# Fitting a minibinder to a dioxygenase subunit

A surface that mixes oily side chains, charged groups and exposed backbone poses an awkward chemical problem. Covering the oily parts is favorable, but any polar group buried along the way loses its water and needs a new partner. The site here, on the beta subunit of a bacterial protocatechuate 3,4-dioxygenase, presents that mixture to a 66-residue minibinder.

Target sequence: MPEGDAGRRGEDPSFPPFFFPDYRSTTSRAPSRPLVEPPRTISELTGPGPALAETIEPDADLTSNAGTGIVALGERIIVTGTLRDGADDPVPNALIEIWQANAAGRYLHDEDRHDAPLDPNFTGVGRCLTDETGAYRFLSVRPGAYPWGNHPNAWRPSHVHLSIFGTSFSDRLVTQMYFPGDPLQAIDPIFNAVPDPAARDRLVARYDHQVTESDWALGFRFDVRLAGPAATPFENPETPHGRRIHAG

Starting binder: MSQEKLEKGAELVLDAERKSKSGAKWVSLTAVLYMIRRKTPDYSDEDILEVAKKIVKSGEFEVYEF

Predicted complex (target, then binder):
């Protein structure tokens, strides 16, 4: 049985609603807008491909994984943390999928959002695995804040999306990591949908001098707990992203 | 790969998924492949892909790639 099922779905007041009722513009920030590409079938998978390679050595360096040979623009960051279950035990070998805007606040596939430029050297997507101690690490650039279309001058604070897989591929936990010192958090409806201030605070990464590599990258620590009174607030995993694979 | 090996690999993975009961509507192809590798660590890459194809063809999940 997966750890944290009851706590994740239970009556714990530190577990936020995964979606805002009637909050229409926040149902997806992933590439859930219609892709113009035709649907892909499973029969189009031929031999080992990029997805299979990610199961062995995921590409946890988002600054250079766009395939161009040029590093992404922006403030380089290192994010590290531990993944623990409801018994406070480390969760080893967990897959984490990472998703974020570029340094200007632009998502690669969010064509309806705003005028911020794309970075041709940044896809905003990566993956990492937790090790035997439950530790994970990825390298990226600090995502830009960005406007969203619900209100004039409504801006989302900087954030990184994490999809965390436990012992099964259908049990995906989704959360957003925020950054310390960002004044936009006080007015962000998504961040503030978490009713418990202590739980909201757990969504904010901690700057960590030990993780920081001077003159190169600022280090942040973001620990994730799957269940219990200190559980990380999670979103509804119904948010689609990526291109569908059909049986054919 | 024999039909028996294919059936066994798919059953090992799907049994774990039935225990999960998360209710997720759609799943990552990379996550599917990763869990197959974890449950069948001695299967070759080609065999892992065939198990994934069987799982997608079962229709139990909406599968996507990143």
């Amino acid at each position: 049985m997966p750890e944290g099922d009851a706590g994740r779905r239970g009556e714990d007041p530190s577990f936020p609603p995964f979606f805002f009722p009637d909050y229409r513009s926040t149902t997806s920030r992933a590439p859930s807008r219609p892709l113009v590409e035709p649907p892909r079938t499973i029969s189009e998978l031929t031999g080992p491909g990029p997805a299979l390679a990610e199961t062995i050595e995921p590409d946890a360096d988002l600054t250079s994984n766009a395939g161009t040979g040029i590093v992404a623009l922006g403030e380089r960051i290192i994010v590290t943390g531990t993944l623990r279950d409801g018994a406070d035990d480390p969760v080893p070998n967990a897959l984490i999928e990472i998703w974020q805007a570029n340094a200007a606040g632009r998502y690669l596939h969010d064509e309806d959002r705003h005028d911020a430029p794309l970075d041709p050297n940044f896809t905003g997507v990566g993956r990492c695995l937790t090790d035997e101690t439950g530790a994970y690490r990825f390298l990226s650039v600090r995502p830009g804040a960005y406007p969203w279309g619900n209100h004039p001058n409504a801006w989302r604070p900087s954030h990184v999306h994490l999809s965390i897989f436990g012992t099964s591929f259908s049990d995906r936990l989704v959360t957003q990591m925020y950054f310390p010192g960002d004044p936009l958090q006080a007015i962000d409806p998504i961040f503030n949908a978490v009713p418990d201030p202590a739980a909201r605070d757990r969504l904010v990464a901690r700057y960590d001098h030990q993780v920081t590599e001077s003159d190169w990258a600022l280090g942040f620590r973001f620990d994730v707990r799957l269940a219990g009174p200190a559980a990380t607030p999670f979103e509804n995993p119904e948010t689609p992203h990526g291109r569908r694979i059909h049986a054919g | 790969m024999s039909q028996e090996k294919l059936e066994k690999g798919a059953e090992l993975v799907l049994d774990a998924e039935r225990k999960s009961k998360s209710g997720a509507k759609w799943v990552s192809l990379t996550a599917v492949l990763y869990m197959i590798r974890r449950k069948t660590p001695d299967y070759s890459d080609e065999d892992i892909l065939e198990v994934a194809k069987k799982i997608v063809k079962s229709g139990e999940f909406e599968v996507y790639e990143f």

Every verdict on binding comes from scoring a predicted interface, so structures and outcomes alike are computed, not measured. Each design is made from, and compared with, the working design, meaning the best so far.

## F66Y

F66Y makes a far poorer predicted binder. The binder's last residue, F66, nestles among target E97, W99, V125, R127 and H241. Tyrosine keeps H241 and hydrogen-bonds to E97 but loses the rest, which suggests that accommodating its hydroxyl pulls the ring out of a useful seat. The starting binder remains the working design.

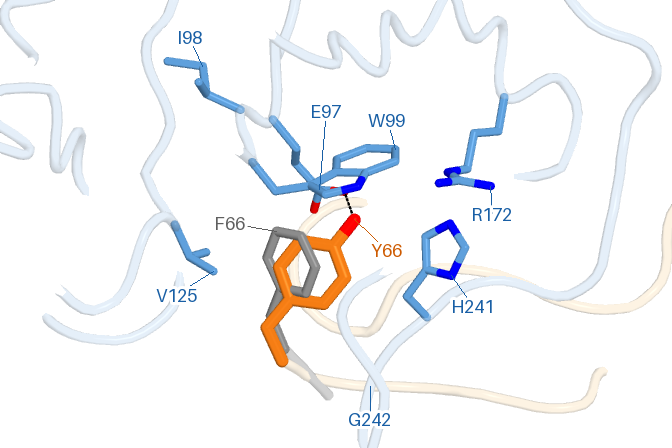
F66Y near target E97, W99 and H241, with the old side chain gray, the new one orange and target residues blue. These views use one predicted model apiece and draw its polar contacts as dashes; only those that persist from model to model count as bonds in the text.

## W26T, L49N and Y64Q

Together, W26T, L49N and Y64Q are predicted to diminish binding. The binder's strand residues W26 and Y64 lie along the target loop spanning E238 to R244, and their smaller replacements let go of it. In helix 3, position 49 trades target L45 and G47 for L52, and the binder shifts. Lost aromatic surface is a plausible cause, and the mutations are dropped.

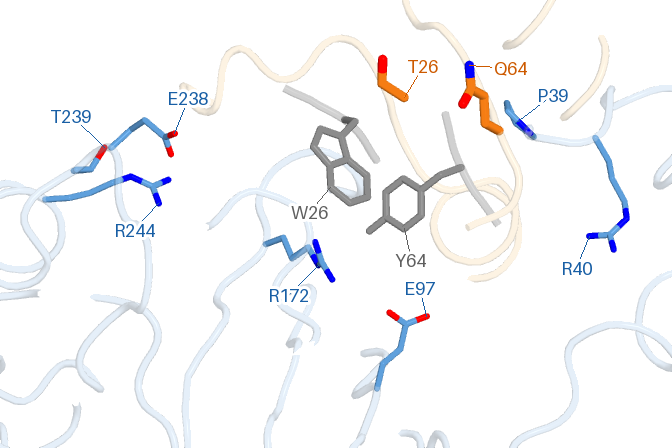
W26T and Y64Q with target P39, E238, T239 and R244.

## E17M

E17M scores above the working design and takes its place. In helix 1, the glutamate hydrogen-bonds to target S170 and the F169 backbone, whereas methionine finds no lasting partner. The binder repositions, with its K21 pairing backbones with target S170 and its W26 reaching target W99. The benefit may come from that new fit, or from removing a negative charge near target D171.

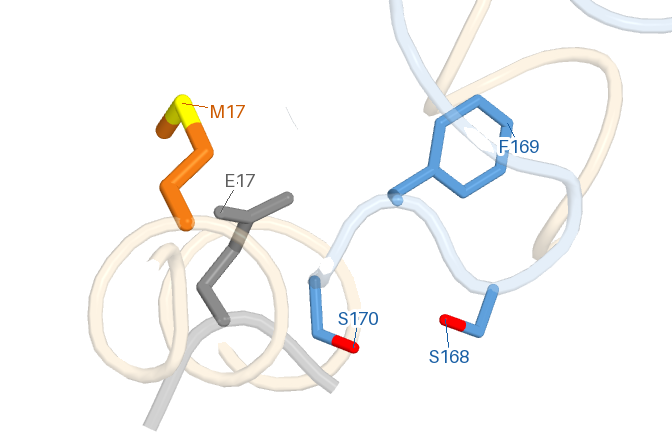
E17M beside target S168, F169 and S170.

## W26F, Y34H and L49E

A large predicted loss follows W26F, Y34H and L49E. Phenylalanine 26 stays by target P240 but no longer reaches W99 or V174. In helix 2, histidine 34 bonds to the target's N93 backbone while giving up L129 and F169, and glutamate 49 meets target L52. The smaller rings seem to leave hydrophobic surface uncovered, though the blame cannot be divided.

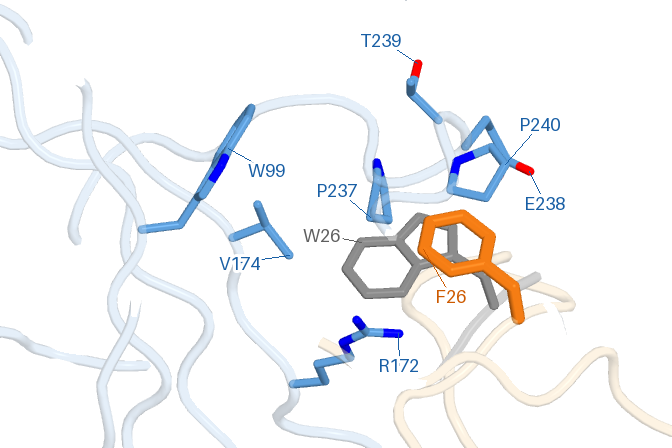
W26F among target W99, V174, P237 and P240.

## K39Q

K39Q leaves predicted binding essentially unchanged and is not kept. Lysine and glutamine both rest against target F169 from helix 2, so that contact probably does not depend on charge.

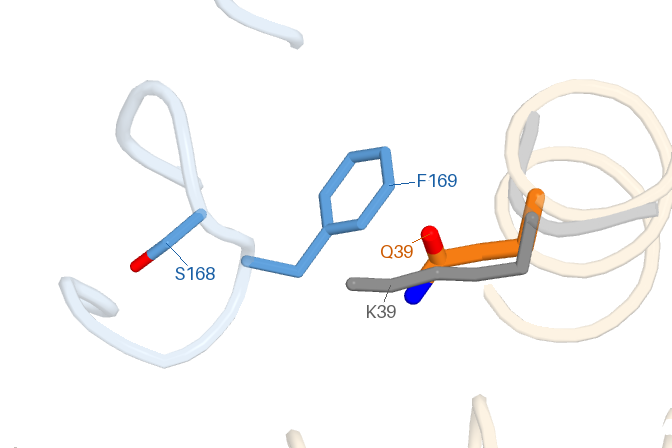
K39Q next to target S168 and F169.

## A31S, Y34V and E62D

The design with A31S, Y34V and E62D scores far below the working design. Serine 31, in helix 2, adds a hydrogen bond to target E97, and aspartate 62, in strand 2, preserves the salt bridge to target R244. Valine 34 still touches target L95 but falls short of L129 and F169. The missing ring is the likeliest culprit, although it is not tested alone here.

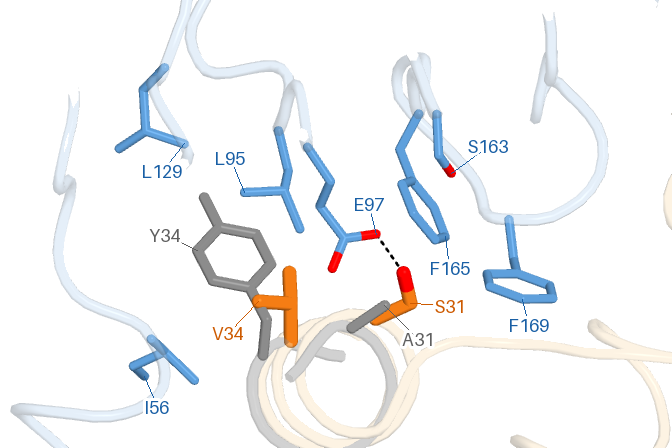
Y34V and A31S with target L95, E97, L129 and F169.

## A16L

With A16L, predicted binding holds level. Alanine in helix 1 only brushes the target loop from S168 to S170, while leucine settles against F169. Binder L33 meanwhile loses target T55, perhaps offsetting the new contact. Alanine stays.

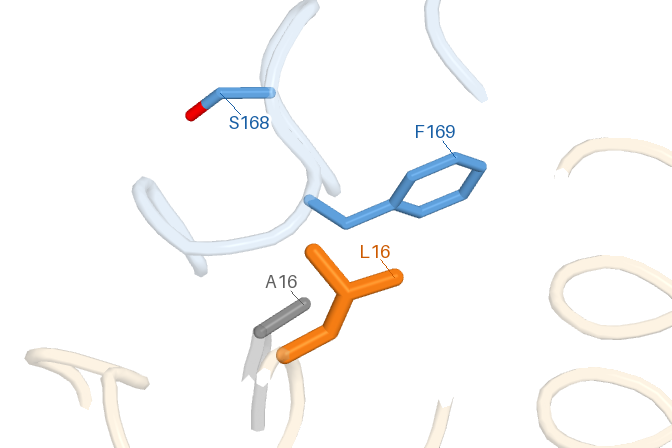
A16L facing target S168 and F169.

## S22Q, L29V and E65K

S22Q, L29V and E65K yield a poorer predicted binder. Glutamine 22 reaches from its loop to bond with the target backbone at V174 and E235, and valine 29 keeps target L45. Near the binder's end, lysine 65 retains a backbone hydrogen bond but forfeits the salt bridges to target R40 and R243. Putting a positive charge beside arginines may outweigh the new bonds.

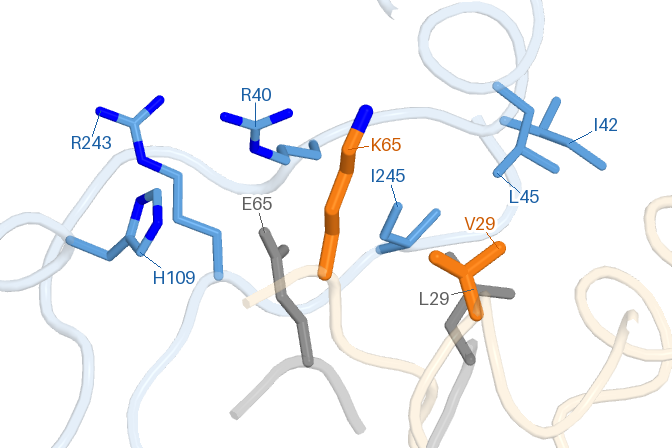
E65K and L29V with target R40, L45, R243 and I245.

## G9A, L33K and V56A

G9A, L33K and V56A are predicted to boost binding, and all three join E17M in the working design. Position 9 has no persistent target contact before or after. In helix 2, lysine 33 keeps target I56 but releases L52 and T55, while alanine 56 in helix 3 leaves target I42 and only grazes I245 to A247.

Elsewhere, binder T30 gains target L95 and binder Y34 gains target A94. Alanine may steady helix 1 better than glycine, and the other mutations may let helix 2 settle differently, but none can be credited alone.

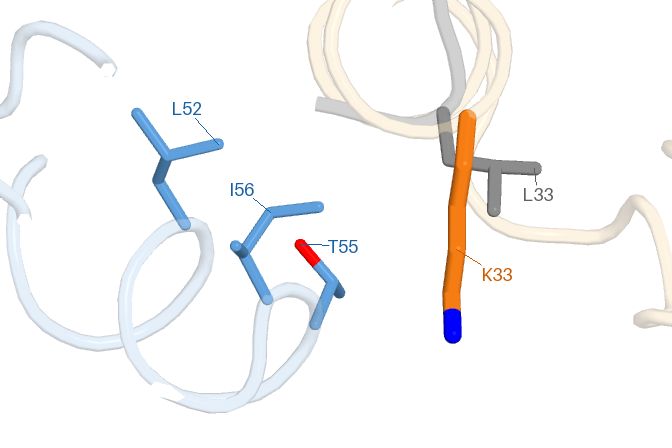
L33K beside target L52, T55 and I56.

## K57Q

K57Q scores about even with the working design and is set aside. Either side chain touches target A247 from helix 3, so the charge appears to matter little.

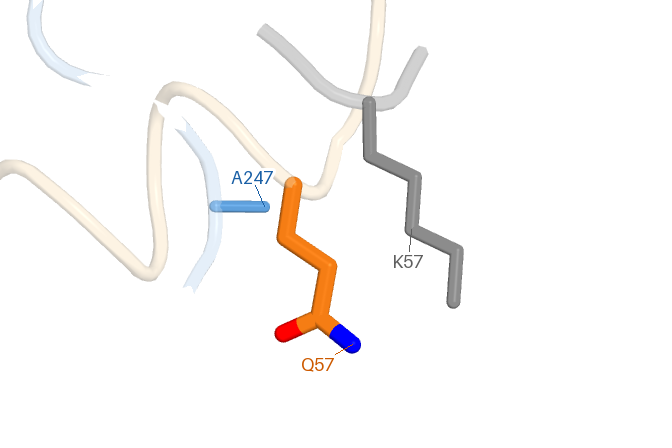
K57Q next to target A247.

## Y34L

Y34L brings a predicted loss. The tyrosine lies across a broad hydrophobic patch and hydrogen-bonds to the target backbone at N93 and L95. Leucine covers part of the patch but loses target A94, L129 and F165, along with those bonds. Being oily is apparently not enough without tyrosine's reach and polar tip.

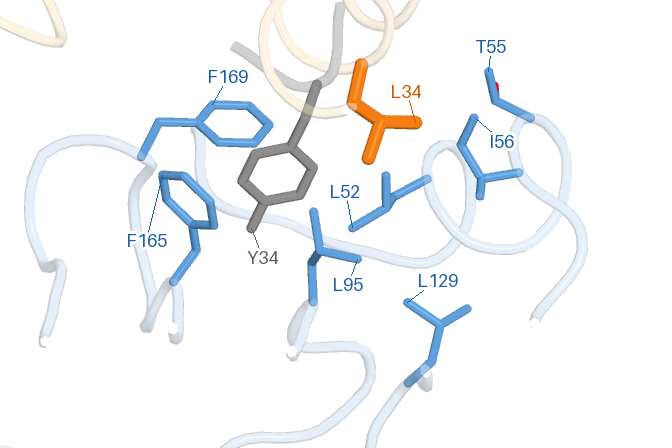
Y34L among target I56, L95, L129 and F165.

## A31Y, A56I and F66Y

Combining A31Y, A56I and F66Y is predicted to diminish binding sharply. Tyrosine 31 adds target R172 to its F165 contact, and isoleucine 56 reaches target I42 and I245. However, the binder moves, and tyrosine 66 loses target W99 and P240. This echoes F66Y alone, though crowding at position 31 could also contribute.

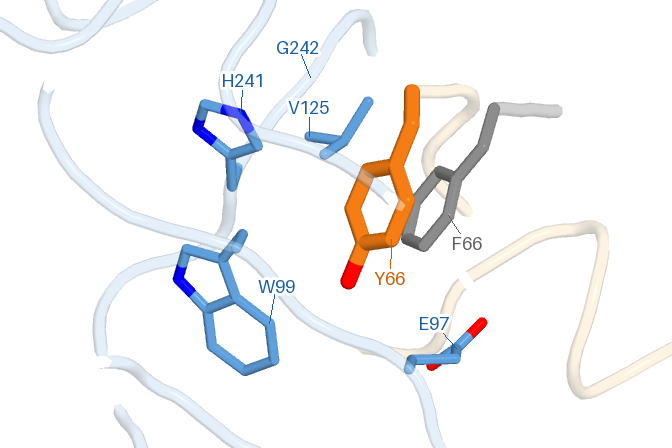
F66Y near target E97, W99 and V125, with the old binder overlaid on the new pose.

## R38G

R38G produces a much poorer predicted binder. Arginine extends from helix 2 to target L52 and F169, whereas glycine scarcely reaches L52. Binder T30 also loses target L95 and R127. Glycine probably costs both side-chain contact and helix stability.

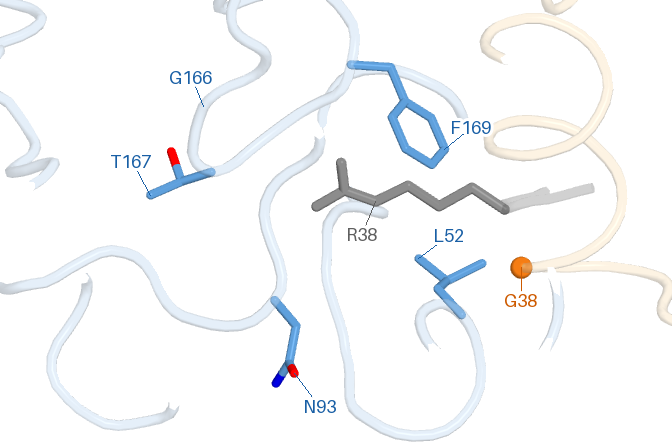
R38G with target L52, N93 and F169.

## S22K, Y34W and M35Y

With S22K, Y34W and M35Y, the design scores below the working design. Lysine 22 keeps target F234 but drops R172 and V174. Tryptophan 34 retains the bond to the target's N93 backbone, losing the one to L95 and its contacts with L52, I56 and L129. Tyrosine 35 exchanges target F165 for S168. Larger side chains may simply match this surface less well.

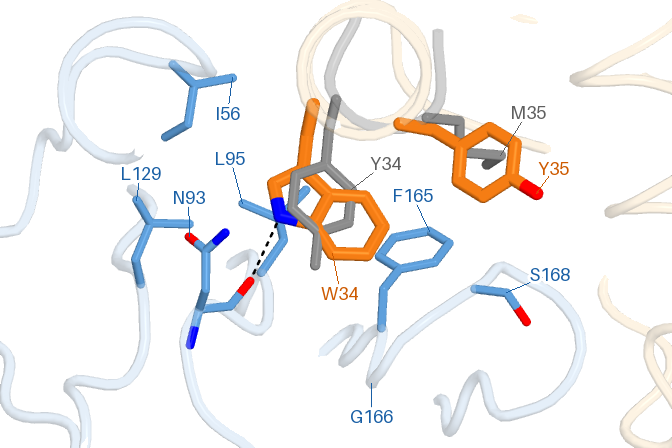
Y34W and M35Y near target N93, L95, F165 and S168.

## K21R, Y34F and F66H

K21R, Y34F and F66H add up to a predicted loss. In its loop, arginine 21 lacks lysine's backbone bond to target S170 and salt bridge to D171. Phenylalanine 34 has no hydroxyl to offer the target backbone, and histidine 66 holds only target V125. The binder also shifts, and any of these changes could be responsible.

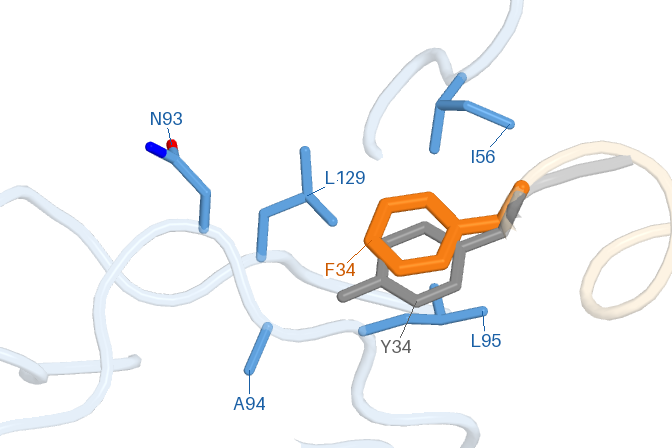
Y34F near target N93, L95 and L129, with the old binder overlaid on the new pose.

## S20T, E62T and F66L

S20T, E62T and F66L make no clear difference to predicted binding and are not carried forward. Threonine 20 sits more fully against target S170, and threonine 62 touches target R244 without the salt bridge. Leucine 66 keeps target E97 and P240 but loses W99 and V125. A nonpolar substitute seems tolerable there, unless another mutation compensates, so losing W99 may not fully explain tyrosine's result.

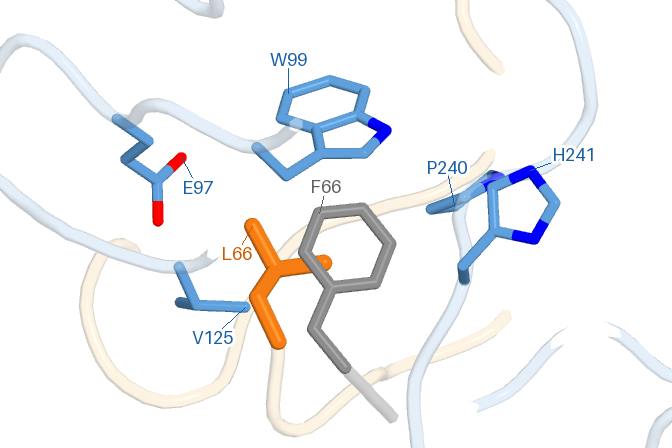
F66L among target E97, W99, V125 and P240.

## K33I

K33I is neither a predicted gain nor a loss, and lysine stays. Isoleucine touches target L45 instead of I56. Binder R38, Y64 and F66 gain hydrogen bonds while binder K21, T30 and R37 lose contacts, changes that may cancel.

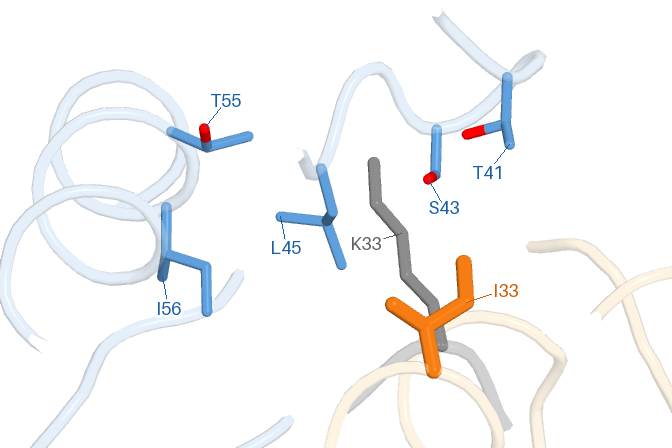
K33I with target L45, T55 and I56.

## M17Q

M17Q gives a better predicted binder and becomes the working design. Methionine only skims target R172, while glutamine hydrogen-bonds to it and to the F169 backbone. Binder R38 also regains its bond to the target's N93 backbone. A neutral amide can both donate and accept hydrogen bonds, so it may supply the polar contacts methionine lacks without the original glutamate's charge.

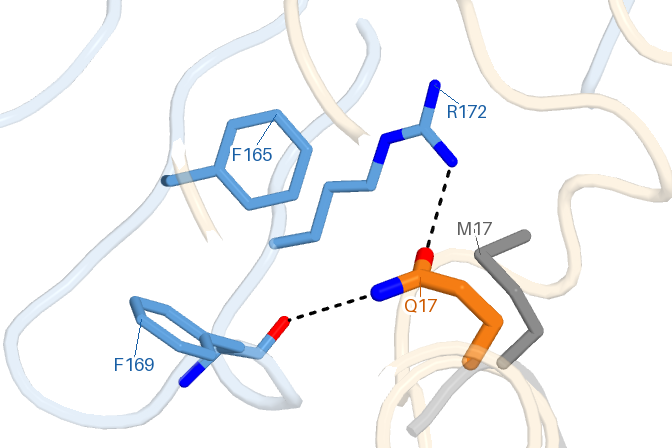
M17Q beside target F165, F169 and R172.

## The resulting binder

The best design overall carries G9A, E17Q (by way of methionine), L33K and V56A, and it is a far better predicted binder than the start.

Final sequence: MSQEKLEKAAELVLDAQRKSKSGAKWVSLTAVKYMIRRKTPDYSDEDILEVAKKIAKSGEFEVYEF

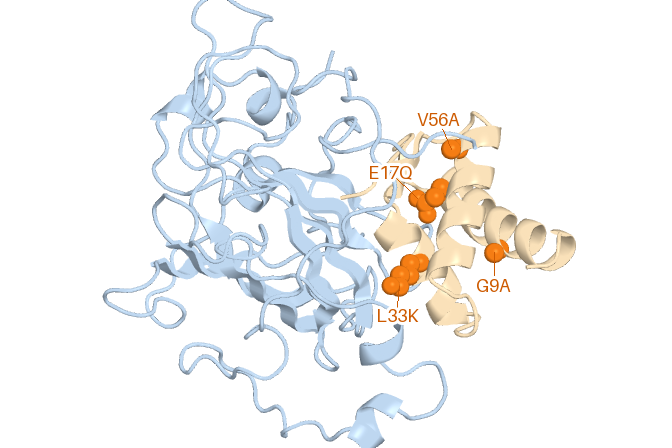
The final complex, with the target pale blue, the binder pale orange and side chains that differ from the start as orange spheres.

## What this target wants

The predictions favor a binder whose helix 2 covers the hydrophobic patch around target L95, F165 and F169. Tyrosine suits binder position 34, pairing a broad ring with a hydroxyl that bonds to the target backbone, and every design replacing it scores lower. Arginine at 38 is strongly preferred to glycine. Binder W26 and F66 both meet target W99 and P240. Tryptophan looks preferable at 26, though it is only replaced alongside other mutations, and position 66 appears to want a nonpolar side chain.

Around that core, the predictions favor neutral, hydrogen-bonding glutamine at binder position 17, and A9, K33 and A56 as a set. Positions 16, 33, 39 and 57 tolerate the single mutations tried. The clearest things to avoid are tyrosine at 66, glycine at 38 and loss of the tyrosine at 34. Less certainly, the predictions also disfavor a smaller residue at 26 and a positive charge at 65, near the target's arginines.